Biochemist: A tyrosine stands out among the mostly aliphatic side chains at this site on our target, a phytanoyl-CoA dioxygenase family protein from Bacteroidota.

The target reads: MKDLIRLVGNEDYFLTKAIYFDKPKTSNWFVSYHQDLSISVNQKEDLPGYTKWTEKRGQIGVIPPVSILENIITLRIHLDDTTEKNGALKVIPTSHNSGILRKESISLTNEVICNVKRGSAMLMKPLTMHASGRSQGNSNRRVIHLEFSSEQLLPPLEWRERMPIFV

The starting minibinder reads: MSDVYIIDIRRDDKGRLRVSIISASPNKRKIKEFVLDPKDPEAQRFEDGLLLLRGINFPGLSEDEKERIIDELRKLI

Backbone model:
């Protein structure tokens, strides 16, 4: 984990979000191309550049300024083999450099299907355009999703969780 | 330039962990590789990474479920 975060970021990074996904083999869901735009924070506050506030199950979400999103690193650990047949992620490489994009404005020419073996991982930026294909129902898709940042939010906002990963 | 990496983890013929960092590009270029021998101090770093997962709160996941997932992940790698 630490060596992977050093590869893309630095030792100032801390964990800000952790999610466990368990998609059953009978699911044939897909997700069209999108960027991950929301962060989890401690409170709602009317601040410049923080928009689209949500509150679900006691968790407060917001779309922060683009510079905050550009700093985030995500790590996805796969507990099951992920292939095109069971909904492997598709990404548009280098799509993270152009801010918030509409899916209609992207070219699929350089699309890459990210097959990931059981026990392996993906390292990704949230502004990367990504999608998942439909599952053909042959296997579970269990994924540990971790998000990391090295930035402070505008006071009084704080990340909902801030767990150090470097000593 | 690189915004997506595949972190390929497998065991080789000698039981060592081979961790390959692959750019998710059309040519799927390998940019770095680590070989973790079970007796090497670097193998302890990987185990420490799994122990770090124990300290993480996963909403909706019980501590028993989390420990089973961590144990499964250790066995896979």
């Amino acid at each position: 984990m630490k060596d992977l975060i050093r590869l893309v970021g630095n030792e100032d990074y801390f964990l800000t979000k952790a999610i466990y996904f368990d998609k059953p083999k009978t699911s044939n869901w897909f997700v069209s191309y999108h960027q991950d735009l929301s962060i989890s924070v401690n409170q709602k506050e009317d601040l410049p550049g923080y928009t689209k506030w949500t509150e679900k199950r006691g968790q407060i979400g917001v779309i922060p300024p683009v510079s905050i999103l550009e700093n985030i690193i995500t790590l996805r650990i796969h507990l099951d083999d992920t292939t095109e047949k069971n909904g492997a992620l598709k990404v548009i490489p280098t799509s993270h450099n152009s801010g918030i994009l509409r899916k209609e404005s992207i070219s699929l020419t350089n699309e890459v299907i990210c097959n990931v073996k059981r026990g392996s991982a993906m390292l990704m930026k949230p502004l990367t355009m990504h999608a998942s294909g439909r599952s053909q129902g042959n296997s579970n898709r269990r994924v540990i999703h971790l998000e990391f940042s090295s930035e402070q939010l505008l006071p009084p906002l704080e990340w909902r969780e801030r767990m150090p990963i470097f000593v | 330039m690189s915004d997506v990496y595949i972190i390929d983890i497998r065991r080789d013929d000698k039981g060592r962990l081979r961790v390959s960092i692959i750019s998710a590009s059309p040519n799927k270029r390998k940019i770095k590789e680590f070989v973790l021998d079970p007796k090497d101090p670097e193998a302890q770093r990987f185990e420490d990474g799994l122990l770090l997962l124990r300290g993480i709160n996963f909403p909706g996941l019980s501590e028993d479920e989390k420990e089973r997932i961590i144990d499964e992940l250790r066995k896979l790698i």

How do they meet?

Structural biologist: That tyrosine, the target's Tyr20, lies in a hydrophobic patch covered by the binder's Phe58, Leu61 and Ile69. The binder's first strand also pairs with the target's backbone at Ala121 and Leu123. All structures and outcomes here are computed: plausible, but unconfirmed by measurement.

Biochemist: What is the expected outcome of mutating the binder with G49A, L53P and N57L?

Structural biologist: Binding is likely impaired relative to the start. Ala49 gains contact with the target's Met1, but Pro53 abandons it for Met163, and Leu57 loses the hydrogen bond to the target's Glu161. Proline may also strain the binder's first helix.

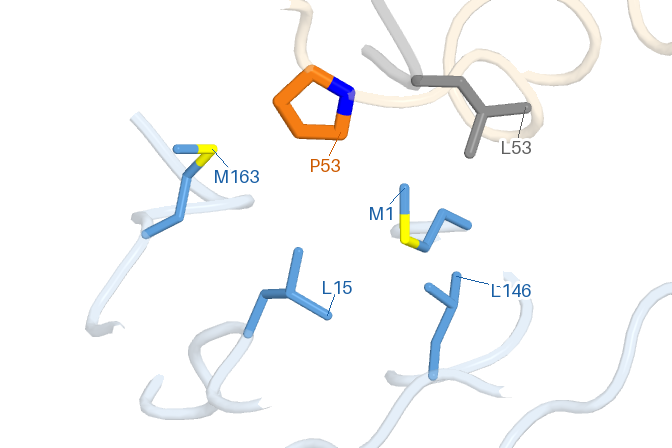
L53P near the target's Met1 and Met163, with the old side chain gray, the new one orange and target residues blue. Each close-up shows one of several predicted models, with close polar atoms joined by dashes; some don't hold up in repeat predictions, and the text doesn't count them.

Biochemist: Would I6V with G49R mature affinity?

Structural biologist: No, predicted affinity stays flat. The shorter Val6 only grazes the target's Cys114, which isoleucine rested against. Arg49 gains a salt bridge to the target's Asp3, while the binder's Glu72 loses one to Arg118, so the changes may cancel.

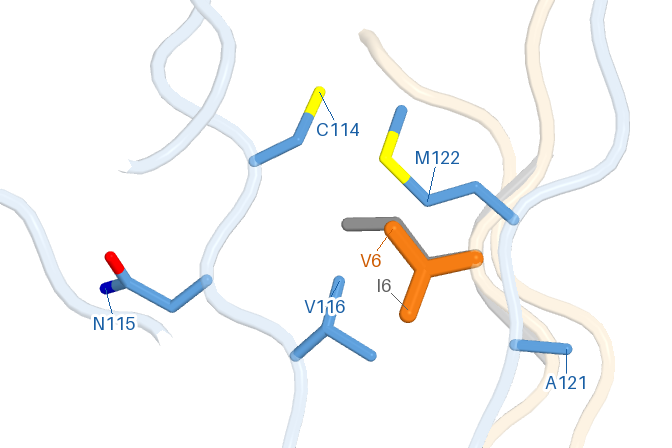
I6V beside the target's Cys114, Ala121 and Met122.

Biochemist: Any penalty from L53V with F58H?

Structural biologist: Yes, a large predicted penalty. Val53 shifts from the target's Met1 to Ile144. Phe58, in a loop, spanned the target's Ala18, Ile19, Tyr20, Ile144 and Leu146; histidine keeps only Ile19. A polar ring probably suits this greasy patch poorly, though neither mutation is isolated.

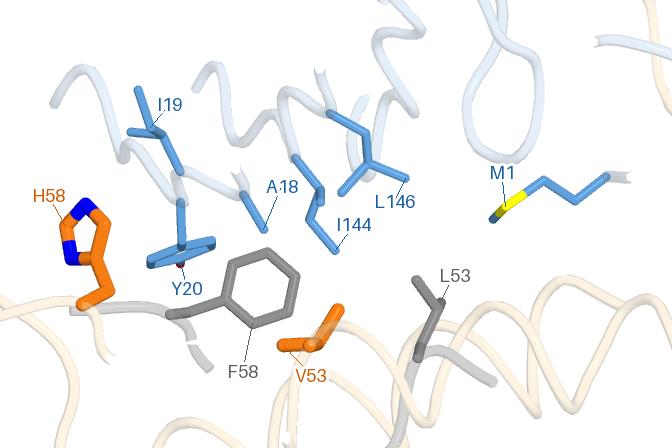
F58H and L53V with the target's Met1, Ile19, Tyr20 and Ile144.

Biochemist: Does the N57V, F58Y, I69L variant bind more tightly?

Structural biologist: No, about as tightly in the model, so the start remains the best design so far. Val57 gives up the hydrogen bond to the target's Glu161, but Tyr58 still covers Ala18, Tyr20 and Ile144, and Leu69 keeps isoleucine's partners, Tyr20 and Leu79. Preserving a large aromatic ring may be enough.

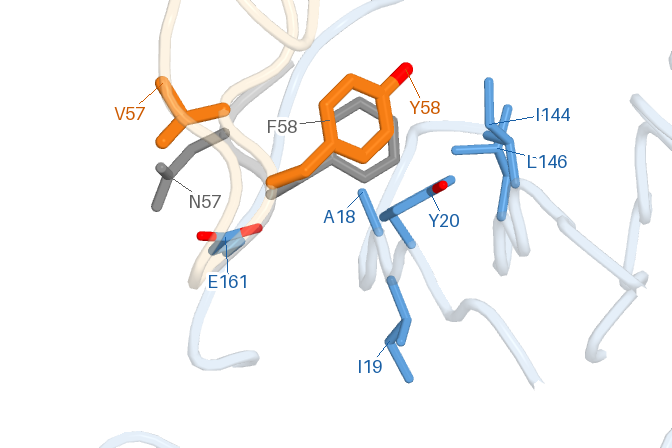
F58Y and N57V near the target's Ala18, Tyr20, Ile144 and Glu161.

Biochemist: What should we expect from D8E with R18H?

Structural biologist: Likely comparable binding. On the binder's first strand, Glu8 only brushes the target's Ser120, much as aspartate did. Position 18, on the next strand, has no lasting target contact with either side chain.

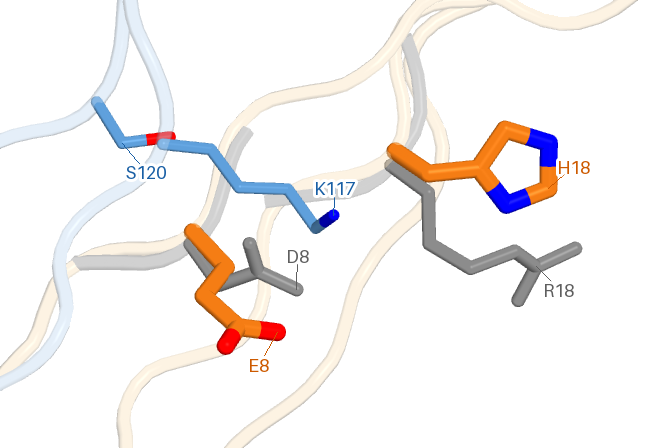
D8E and R18H, shown with the target's Lys117 and Ser120.

Biochemist: Is D8E with I56V affinity-maturing?

Structural biologist: Yes, it is predicted to mature affinity, and both mutations carry forward. Glu8 remains peripheral, and Val56 keeps isoleucine's loop contacts with the target's Leu15 and Met163. The smaller side chain may let neighbours settle, since the binder's Leu53 now reaches Leu146, but the contacts offer no clear explanation.

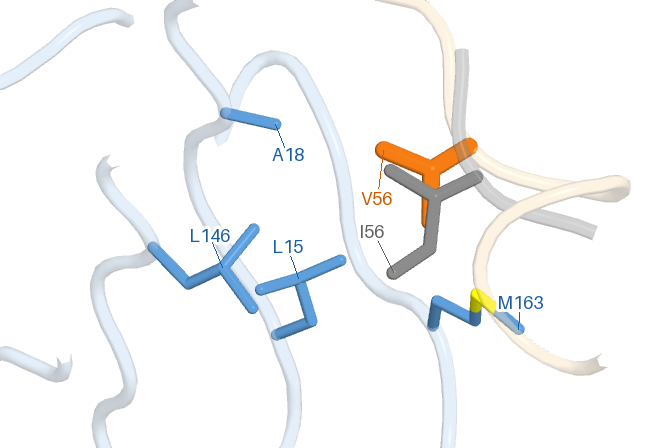
I56V beside the target's Leu15 and Met163.

Biochemist: Do V4P, G49S and G55D together carry a penalty?

Structural biologist: None; the model gives a bonus, making this the best design so far. Pro4 keeps valine's place against the target's Val91, Met124 and Thr128, perhaps stiffening the binder's loop. Where the helix glycines hardly made contact, Ser49 hydrogen-bonds to the backbone of the target's Met1 and Asp55 leans on Met163. Any of these could contribute.

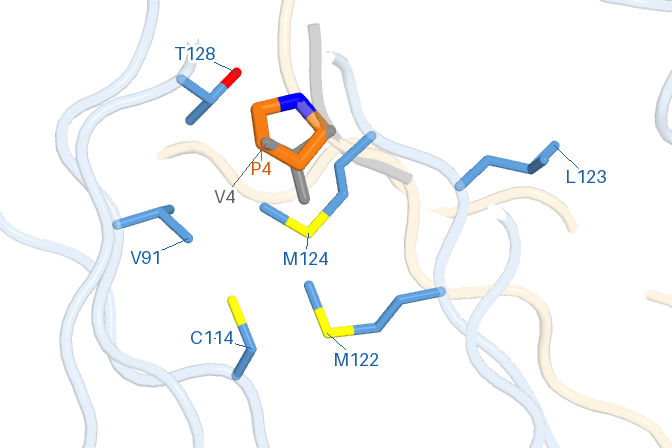
V4P against the target's Val91, Met124 and Thr128.

Biochemist: Does adding M1A and F46M tighten binding?

Structural biologist: No, predicted binding is less tight. The binder's Met1 lay against the target's Val8, Leu123, Met124 and Lys125, with a backbone hydrogen bond to His96; alanine retains only glancing contacts. Met46 loses phenylalanine's faint touch on the target's Asp3, and the hydrogen bonds from the binder's Ser49 and Asn57 also go.

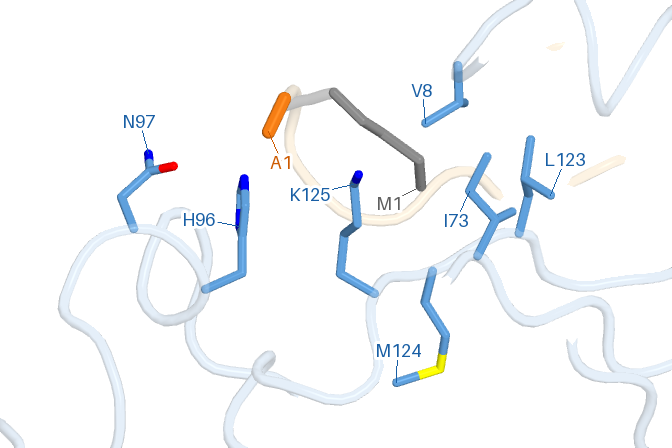
M1A near the target's Val8, His96, Met124 and Lys125.

Biochemist: How are K28M and L61Y expected to compare with the best design so far?

Structural biologist: They are likely comparable. Met28 trades lysine's hydrogen bond to the backbone of the target's Ile113 for contact with Val112. Tyr61 stays against the target's Tyr20, as leucine did, and adds a hydrogen bond to its backbone. These loop changes may roughly balance.

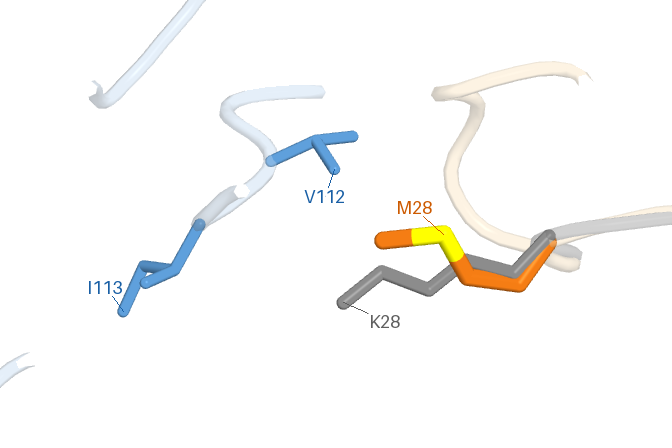
K28M beside the target's Val112 and Ile113.

Biochemist: Would E8P with F58H count as maturation?

Structural biologist: No, it sharply erodes predicted affinity. Pro8 skims the target's Ser120 as glutamate did, though proline can distort a strand. His58 holds only Ala18 of the patch that phenylalanine covered. Both histidine variants fare badly, which casts suspicion on that shared mutation.

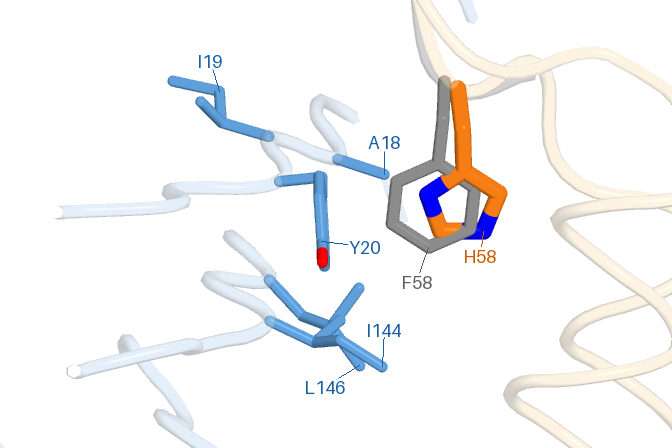
F58H facing the target's Ala18, Ile19, Tyr20, Ile144 and Leu146.

Biochemist: Is there a cost to D3G, F46L and D48R?

Structural biologist: None; they bring a predicted gain and join the best design so far. Gly3 gives up aspartate's contact with the target's Pro93 and its hydrogen bond to Thr94. In the first helix, however, Leu46 meets the target's Met1 and Arg48 reaches Val167, where their predecessors contributed little or nothing. The binder's Ser49 switches its hydrogen bond to the backbone of Ile165. The helix contacts may outweigh the loop's losses.

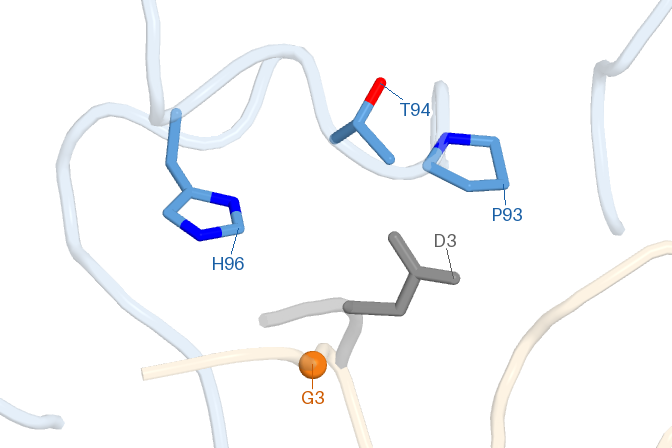
D3G near the target's Pro93, Thr94 and His96.

Biochemist: Does the M1E, R48K variant bind more tightly than that?

Structural biologist: No, about equally in the prediction. Lys48 touches the target's Val167 as arginine did, presumably through its aliphatic stem. Glu1 loses methionine's contacts with the target's Met124 and Lys125, so those appear dispensable in this design.

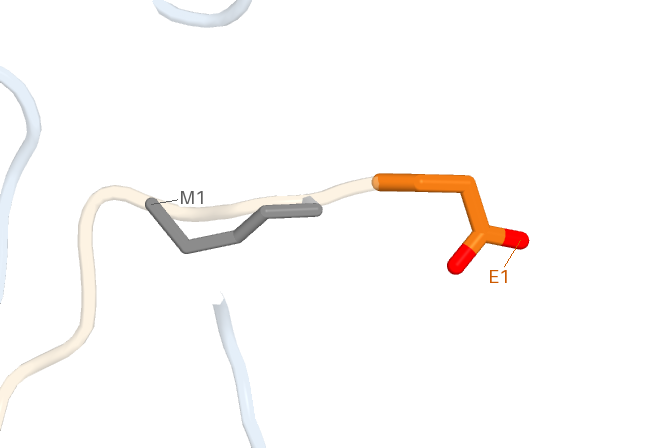
M1E, with the old binder laid onto the new pose and no target residue close enough to draw.

Biochemist: What is the outlook for A24D, E42D and F58L?

Structural biologist: Binding is likely much impaired. Asp24 presses on the target's Cys114, which alanine only skimmed, and Asp42 loses a faint contact with Lys2. Leu58 keeps the target's Ala18 and Ile19 but misses Ile144, suggesting that hydrophobicity without reach is insufficient. The binder's Ile6 also leaves Cys114 and Ile9 loses its backbone hydrogen bond to Ser120, so blame may be shared.

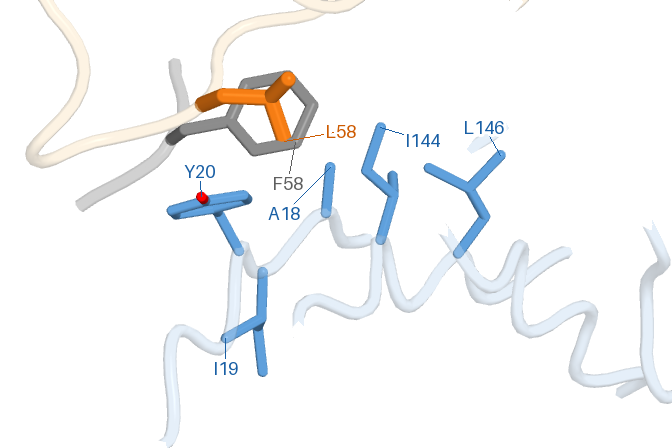
F58L with the target's Ala18, Ile19 and Ile144.

Biochemist: Do P4Y, I9V and E72D mature affinity?

Structural biologist: No, computed affinity erodes badly. Tyr4 spreads onto the target's Pro93, Cys114 and Met122 but leaves Thr128, and its bulk may displace the binder's Pro26 and Lys28, which lose contacts nearby. Val9 keeps the backbone hydrogen bond to the target's Ser120 and adds contact with Gly119. In the second helix, the shorter Asp72 retains the salt bridge to the target's Arg142 but loses Arg118.

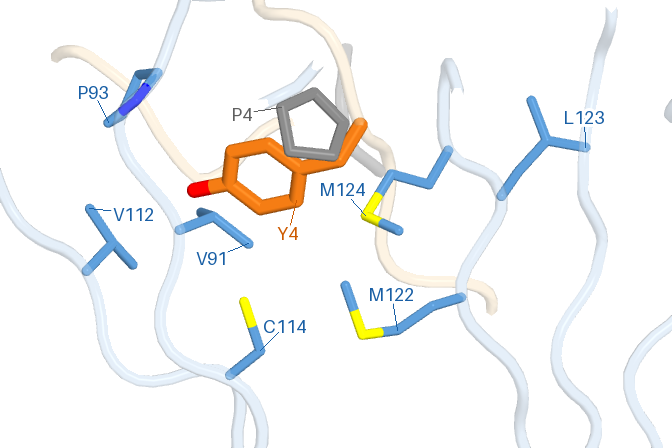
P4Y among the target's Val91, Pro93, Cys114, Met122 and Met124.

Biochemist: Any penalty from M1L, I6A and E8Q?

Structural biologist: Yes, a heavy one in the model. Leu1 moves from the target's Met124 and Lys125 to Val8, and Gln8 sits closer against Ser120. Ala6 loses the target's Cys114, while the hydrogen bonds from the binder's Ile9 and Lys28 disappear. Since a variant with Val6 held level, alanine may be too small to seat the strand, though that is not isolated.

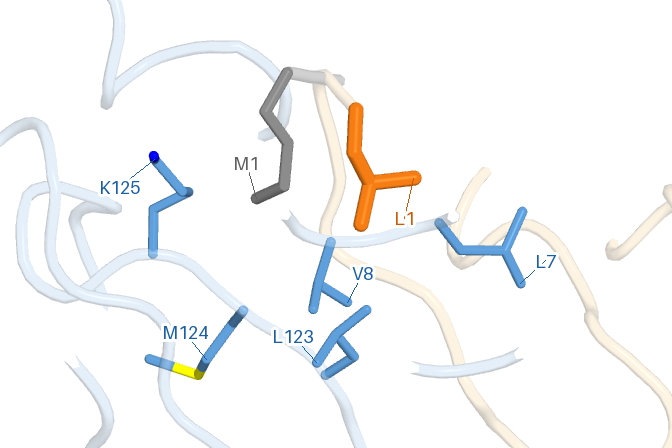
M1L near the target's Val8, Met124 and Lys125.

Biochemist: Which design is best overall?

Structural biologist: The one carrying D3G, V4P, D8E, F46L, D48R, G49S, G55D and I56V. It is predicted to bind far better than the start, with a confidently modelled interface.

Its sequence is: MSGPYIIEIRRDDKGRLRVSIISASPNKRKIKEFVLDPKDPEAQRLERSLLLLRDVNFPGLSEDEKERIIDELRKLI

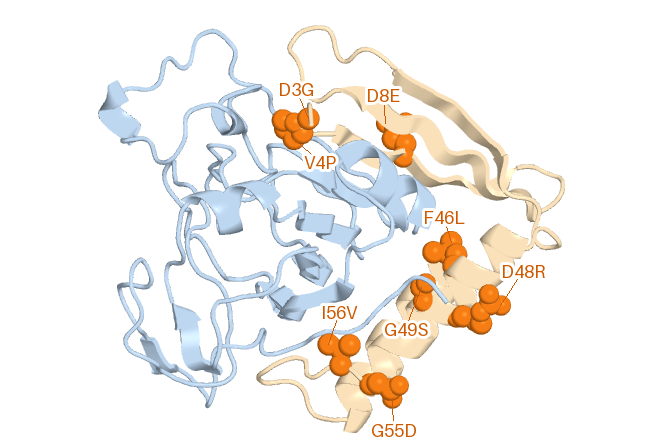
The final complex, with the target pale blue, the binder pale orange and side chains that differ from the start as orange spheres.

Biochemist: So what does this target want from a binder?

Structural biologist: The predictions favor a large aromatic side chain at binder position 58, spanning the target's Ala18 and Ile144, with hydrophobic support around Tyr20 and Leu79 from positions 61, 69, 73 and 76. They favor a first strand paired with the target's Ser120, Ala121 and Leu123, with a branched hydrophobic residue at 6 and a compact one, such as proline, at 4.

The best design also uses binder Val56 against the target's Leu15 and Met163, Leu46 against Met1, Ser49 bonded to Ile165, a long side chain at 48 against Val167, and Glu72 bridging Arg118 and Arg142.

Most mutations came in groups, so the warnings are inferences. The predictions argue most consistently against histidine at binder position 58, and more tentatively against leucine there, proline at 8 or 53, tyrosine at 4, alanine at 6 and shortening Glu72.